Side-chain recognition in a nanobody designed against archease

The target is archease from a bacterium of the candidate phyla, a member of a protein family known for assisting RNA ligation. The site joins a hydrophobic loop and the strand leading out of it to a patch of neighbouring strands, where nonpolar side chains lie among lysines. The binder is a nanobody of 115 residues. All structures and binding effects described here come from computation, and none has been measured.

Target sequence: MEYRLLDDTGDLGIEVKGEDFSKLFENLGNSIYDIMLKREDVFISKIERDTLKEDSLEDLLIKFSNMIIYKLECKRFVGKIVKADFKKSKKFFVVDYKIFGERFVPSRHFIKNVFKAATYHNFEMVEDEKYKKVKIYFDL

Starting nanobody: QVQLQESGGGLVQPGGSLRLSCAASGSTSGIIFMGWYRQPPGKQREWVATITDDGMKVYADSVKGRFAISRDNAKNTVYLQMNDLKPEDTAVYYCNALRGDDVSWGQGTQVTVSS

Structure prediction before any mutation:
Amino acid sequence: MEYRLLDDTGDLGIEVKGEDFSKLFENLGNSIYDIMLKREDVFISKIERDTLKEDSLEDLLIKFSNMIIYKLECKRFVGKIVKADFKKSKKFFVVDYKIFGERFVPSRHFIKNVFKAATYHNFEMVEDEKYKKVKIYFDL
Amino acid sequence: QVQLQESGGGLVQPGGSLRLSCAASGSTSGIIFMGWYRQPPGKQREWVATITDDGMKVYADSVKGRFAISRDNAKNTVYLQMNDLKPEDTAVYYCNALRGDDVSWGQGTQVTVSS
């Protein structure tokens, strides 16, 4: 299990872990898609890829989460598999991502949850000796 | 206008191996990725594996460690090596390819895993 739902009123929160930051971003992206839609019904006929950069890891994680929401709501893109490569420079945190998926097909795809945004509310990030962990909450 | 032809299906015992081939013809320049799907009896088509034009390989969890996708660019052919086959791998296997915005599908090849 790559994520855990958090018991909180009004908003939906998730806790995600990864053994490194690249895996953390991958698990975060896959978990968001798993919550938003029925991933079993998504085929791979399209790749969405880009690079995101921010001055803090918190901002990058929130931006990455909102990018996924944006792609569904504004670009009609549904993801099946998320891959990510995280890099840290002296000044910036960077994630290169690839999302394998397809254009939304109303007759085949089922949306389980409609997210408005990933928020900073109750955001937590913990680095442990063995893994990285993040808690992120979403407006519905 | 990419045409895809699968081959290599058949009957195999549990624990056996098969190698599927998918030959692409027609307008094959600019293929972004090729991959395999399967449709088990009475079930919906499900994704198996994808290989991109830059060689990245992605697998469904159910086949990781048992199946291997590869490509021969000279022949415009993608392969699926299937090892340690199980009865639940029984399905019609379909190849697909993305070129631009157009997805092409093959006609399928039957794989049956039965004792």
């Amino acid at each position: 299990m790559e994520y855990r739902l958090l018991d909180d009123t009004g908003d939906l929160g998730i806790e995600v872990k990864g053994e490194d930051f690249s895996k953390l971003f991958e698990n975060l992206g896959n978990s968001i898609y798993d919550i938003m839609l029925k991933r079993e019904d998504v085929f791979i006929s399209k790749i969405e890829r880009d690079t995101l950069k921010e001055d803090s890891l918190e901002d990058l994680l929130i931006k990455f989460s909102n990018m996924i929401i944006y792609k569904l709501e504004c670009k009609r893109f549904v993801g099946k598999i998320v891959k990510a490569d995280f890099k840290k420079s002296k000044k910036f945190f960077v994630v290169d991502y690839k999302i394998f998926g397809e254009r939304f097909v109303p007759s085949r795809h089922f949306i389980k949850n409609v997210f408005k945004a990933a928020t900073y509310h109750n955001f937590e990030m913990v680095e442990d000796e063995k893994y990285k962990k993040v808690k992120i909450y979403f407006d519905l | 206008q990419v045409q895809l032809q699968e081959s290599g299906g058949g009957l195999v015992q549990p624990g056996g191996s098969l190698r599927l081939s998918c030959a692409a013809s027609g307008s094959t320049s600019g293929i972004i990725f090729m991959g395999w799907y399967r449709q088990p009896p009475g079930k919906q088509r499900e994704w198996v594996a994808t290989i991109t034009d830059d060689g990245m390989k992605v697998y469904a969890d159910s086949v990781k460690g048992r199946f291997a996708i590869s490509r021969d660019n000279a022949k415009n052919t993608v392969y699926l090596q299937m090892n340690d086959l199980k009865p639940e791998d029984t399905a019609v296997y379909y190849c697909n390819a993305l070129r631009g915005d157009d997805v092409s599908w093959g006609q399928g090849t039957q794989v049956t895993v039965s004792s």

Residues are numbered sequentially along each chain, without an antibody numbering scheme. In the starting model, the nanobody's framework residue Y37 rests against the target's loop residue F43 and hydrogen-bonds to the backbone of I44. Framework W47 covers the target's I44, K80 and I81, while F33 in CDR1 lies along target residues I44 to I47. CDR2 faces the strand patch: T52 meets the target's F100, D54 forms a salt bridge with its K98, M56 spans its K83, K98 and F100, and V58 touches its I81. All mutations are in the nanobody.

The predicted affinity of the first mutant, N96H in CDR3, about equals that of the starting design. Histidine, like asparagine, only grazes the target's I44. Contacts appear elsewhere, between nanobody T50 and target F100 and as a salt bridge from nanobody D53 to target R49, but bring no net gain. N96 stays.

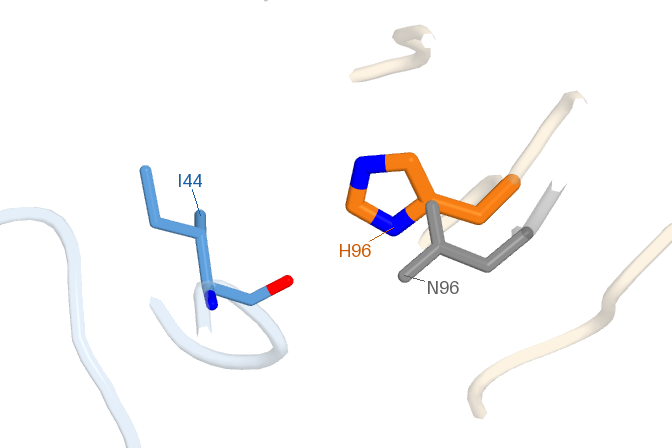
N96H beside the target's I44, with the old side chain in gray, the new one in orange and target residues in blue. Dashes in these pictures mark polar contacts in a single prediction; some don't hold up in repeat predictions, and the text doesn't count them.

For G55D in CDR2, essentially no effect on affinity is expected. Neither glycine nor aspartate makes a lasting contact with the target, so the added charge has no partner there. The bridge from nanobody D53 to target R49 appears again, still without benefit, and G55 is retained.

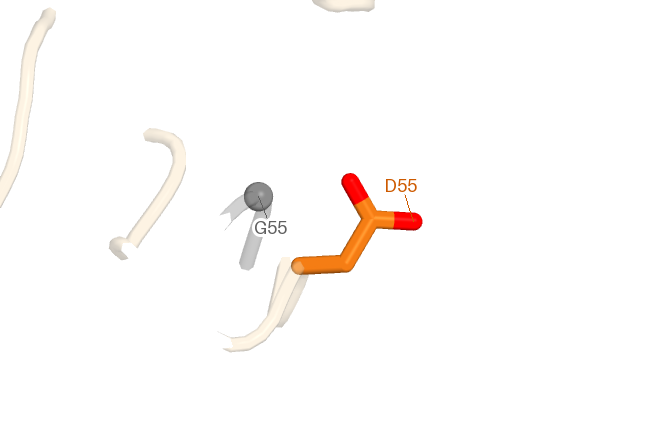
G55D, with no target residue near enough to be drawn.

The neighbouring mutation M56Y is computed to be neutral for binding. Tyrosine lies against the same target residues as methionine: K83, K98 and F100. Either a flexible chain or a ring can apparently cover these lysine stems and the phenyl group, and the mutation is not adopted.

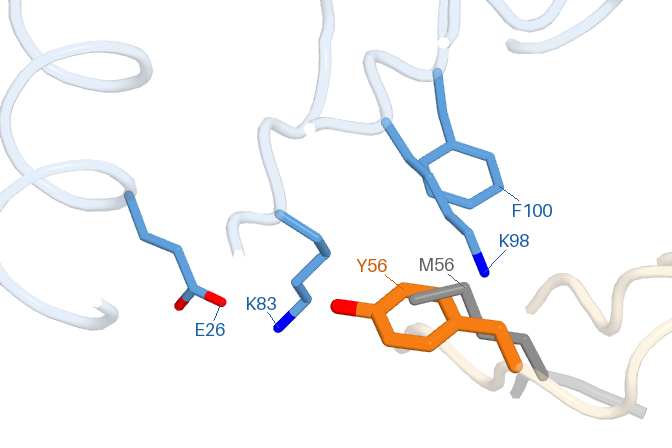
M56Y with the target's E26, K83, K98 and F100.

With M56I, the modelled affinity roughly matches that of the best design so far. The shorter, branched isoleucine keeps contact with the target's K98 but no longer reaches K83 or F100. That this costs so little suggests that packing at position 56 contributes modestly. Methionine remains.

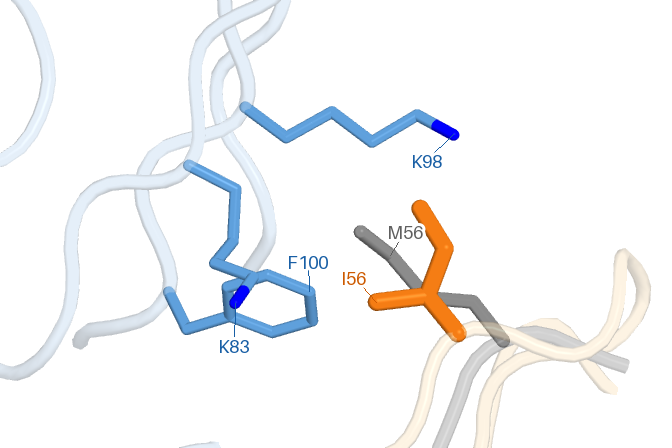
M56I with the target's K83, K98 and F100.

The predicted effect of V58N, also in CDR2, is negligible. Valine sits against the target's I81, whereas the polar asparagine only brushes it, and the nanobody shifts on the site. Its W47 loses target I44, its T52 loses F100, and its D54 loses the bridge to K98. In exchange, nanobody I32 reaches F100, F33 reaches I81, and Q44 hydrogen-bonds to the backbone of target S107. Gains and losses seem to cancel, and the mutation is set aside.

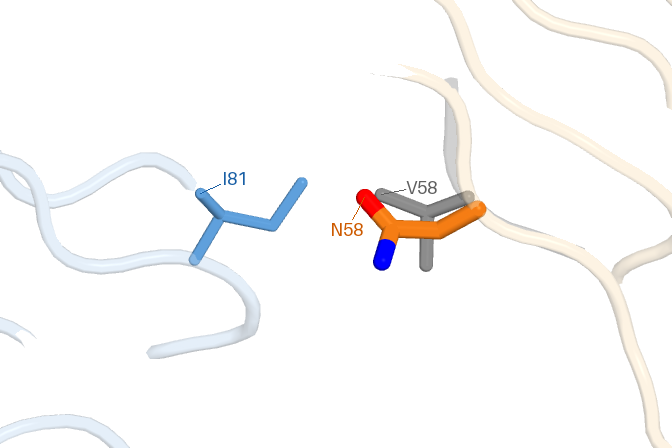
V58N near the target's I81, with the earlier nanobody superimposed on the new pose.

The CDR2 mutation K57I is neutral for binding in the model. Neither lysine nor isoleucine engages the target, so the new hydrophobic group has nothing there to cover. K57 is kept.

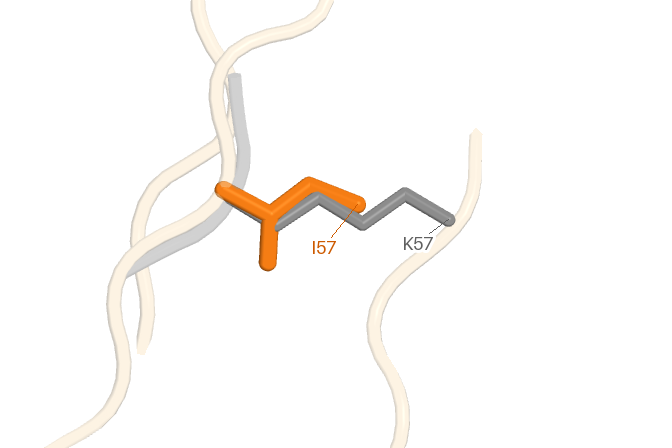
K57I, with the earlier nanobody superimposed on the new pose and no target residue close enough to show.

The affinity predicted for K57T is about level with that of the best design so far. Threonine also stays clear of the target. Charged, nonpolar and small polar residues thus fare alike here, and the starting design still stands.

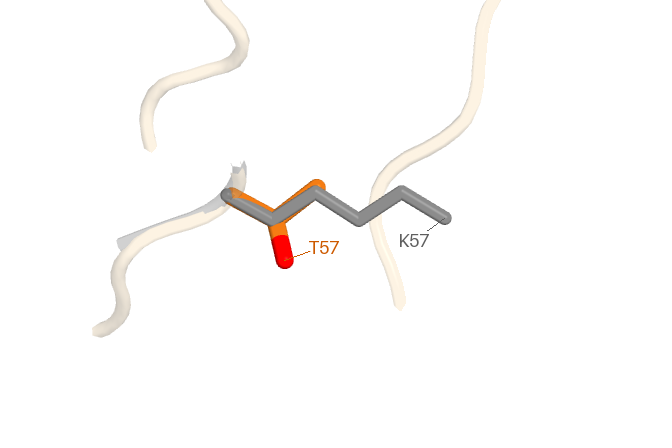
K57T, with the earlier nanobody overlaid on the new pose and no target residue within drawing range.

The computed effect of V58L on affinity is strongly beneficial. Where valine touches the target's I81, leucine, one carbon longer, reaches F100. Framework residues R45 and W105 of the nanobody also close against the target's F43. Since asparagine gives no such gain, a likely explanation is that added nonpolar reach seats the nanobody better at both ends of the site. This mutant becomes the best design so far.

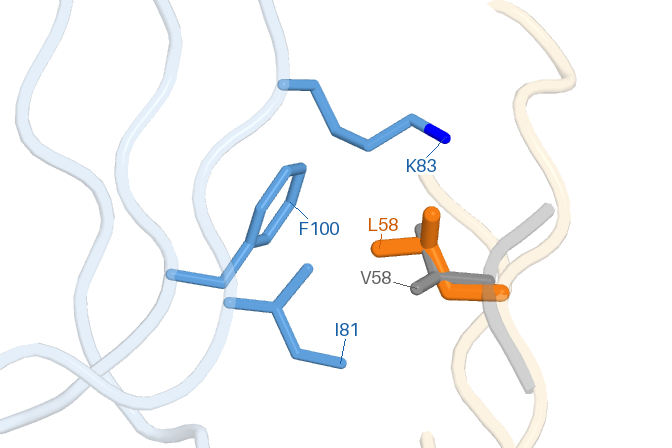
V58L with the target's I81, K83 and F100.

On that background, L98F in CDR3 is predicted to destabilize binding. Phenylalanine contacts the target's S45 just as leucine does, but nanobody V103 loses its own contact with that serine. The ring finds no new partner and may be too bulky for this spot. It is not carried forward.

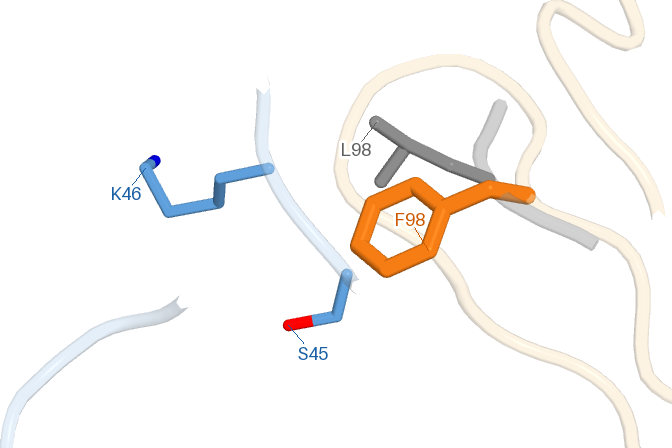
L98F with the target's S45 and K46.

The modelled affinity conferred by F33L in CDR1 exceeds that of the best design so far. Phenylalanine here lies along the target's I44, S45 and K46, while leucine settles against I47. The contact is narrower, but an aliphatic side chain may fit this strand more comfortably than a rigid ring. F33L is kept alongside V58L.

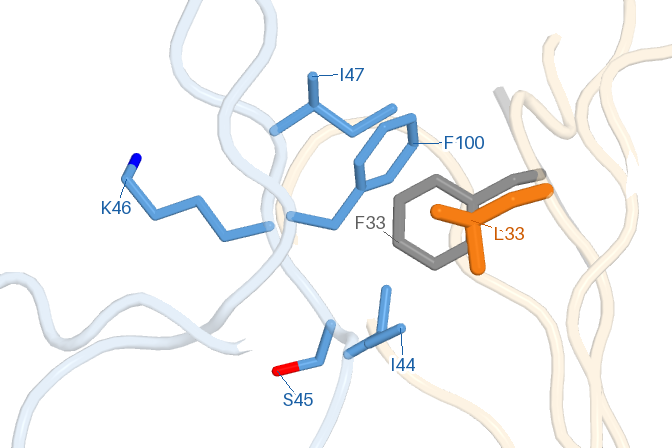
F33L with the target's I44, S45, K46, I47 and F100.

For V103A in CDR3, the expected effect on affinity is detrimental. Valine rests against the target's S45, and alanine, with two fewer methyl groups, hardly reaches it. The lost packing plausibly explains the decline, and V103 stays.

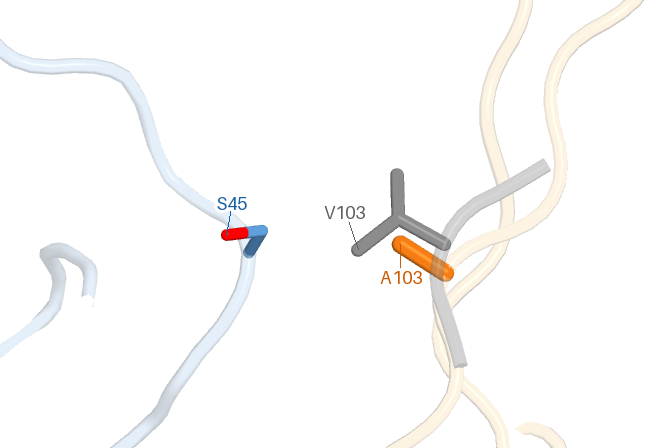
V103A beside the target's S45.

The CDR3 mutation R99K is predicted to be neutral for binding. It preserves the positive charge, and neither side chain holds a contact with the target. Arginine is retained.

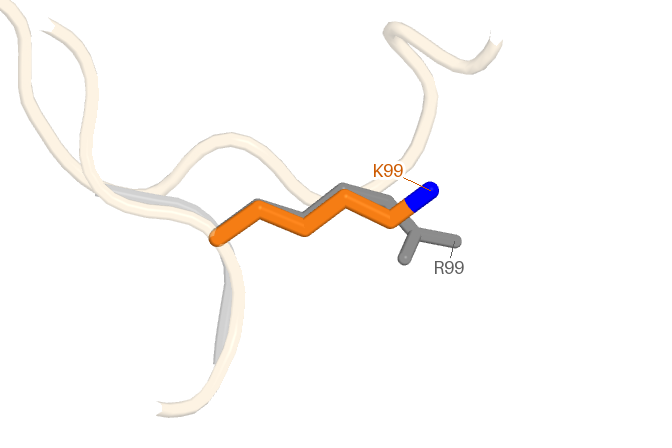
R99K, with no target residue close enough to appear.

With L98V, the computed affinity surpasses that of the best design so far. Valine keeps leucine's contact with the target's S45, and nanobody L33 now touches that serine too. Meanwhile, nanobody V103 loses S45, and L58 loses a contact it has by now made with target I81. The contacts alone do not explain the gain, but the order of valine, leucine and phenylalanine suggests that space at position 98 is limited. L98V is carried forward.

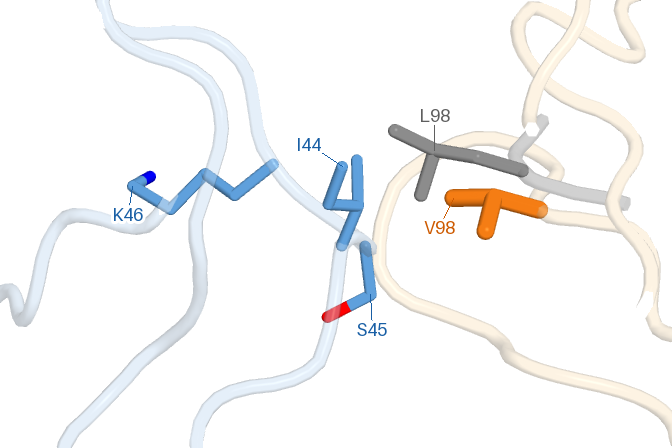
L98V with the target's I44, S45 and K46.

Little or no effect on affinity is expected from M56E. Methionine, which at this stage touches only the target's F100, gives way to a glutamate that forms a salt bridge with target K98. Nanobody D54 loses its own bridge to that lysine, so one ion pair merely replaces another. M56 is kept.

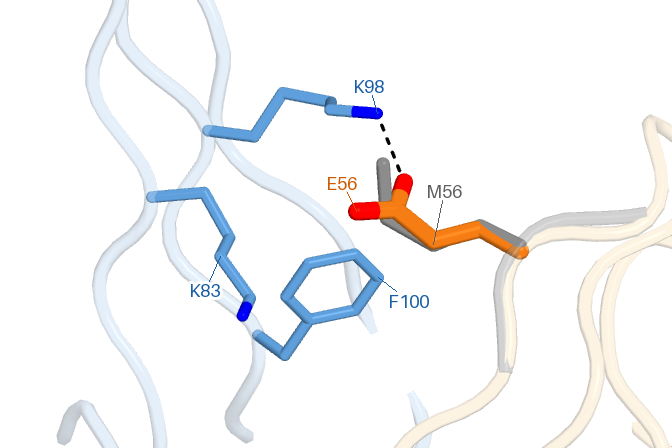
M56E with the target's K83, K98 and F100.

The mutation L33Y is predicted to destabilize binding severely. Leucine now contacts the target's I44, S45 and I47, and tyrosine retains S45 and I47 but gives up I44. In CDR2, T52 loses target F100 and D54 loses its bridge to K98. As leucine also outperforms phenylalanine, a bulky ring probably fits poorly here, and tyrosine may push CDR2 away from the target. L33 stays.

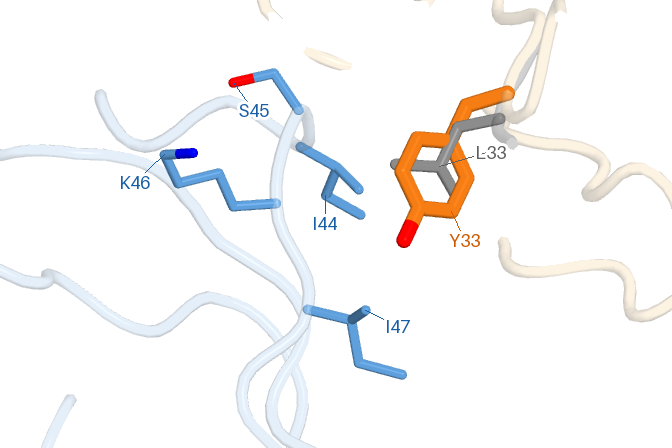
L33Y with the target's I44, S45, K46 and I47.

The best design overall carries F33L, V58L and L98V. It is predicted to bind far better than the starting nanobody, and its interface is modelled with confidence.

Final nanobody: QVQLQESGGGLVQPGGSLRLSCAASGSTSGIILMGWYRQPPGKQREWVATITDDGMKLYADSVKGRFAISRDNAKNTVYLQMNDLKPEDTAVYYCNAVRGDDVSWGQGTQVTVSS

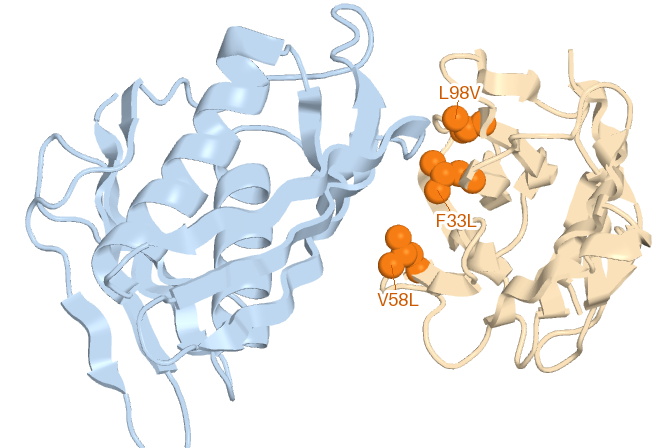
The final complex, with the target in pale blue, the nanobody in pale orange and the side chains that differ from the start as orange spheres.

For this target, the predictions favor a largely nonpolar surface with carefully sized side chains. The target's F43 and I44 are held by nanobody Y37, R45, W47, T50 and W105, with Y37 supplying a backbone hydrogen bond, although none of these positions is varied here. The target's F100 is covered by nanobody T52, M56 and L58, and the largest predicted gain comes from leucine's nonpolar reach at 58. Along the target's I44 to I47, compact aliphatic residues do best: leucine at nanobody position 33 and valine at 98.

The predictions argue against aromatic rings at 33 and 98, and against trimming V103 to alanine, at least while 98 is leucine. The target's K98 pairs with nanobody D54, and a second acidic residue at 56 only takes over that role. Position 56 is otherwise tolerant, and the substitutions tried at 55, 57, 96 and 99, which make little or no contact, leave predicted binding about unchanged.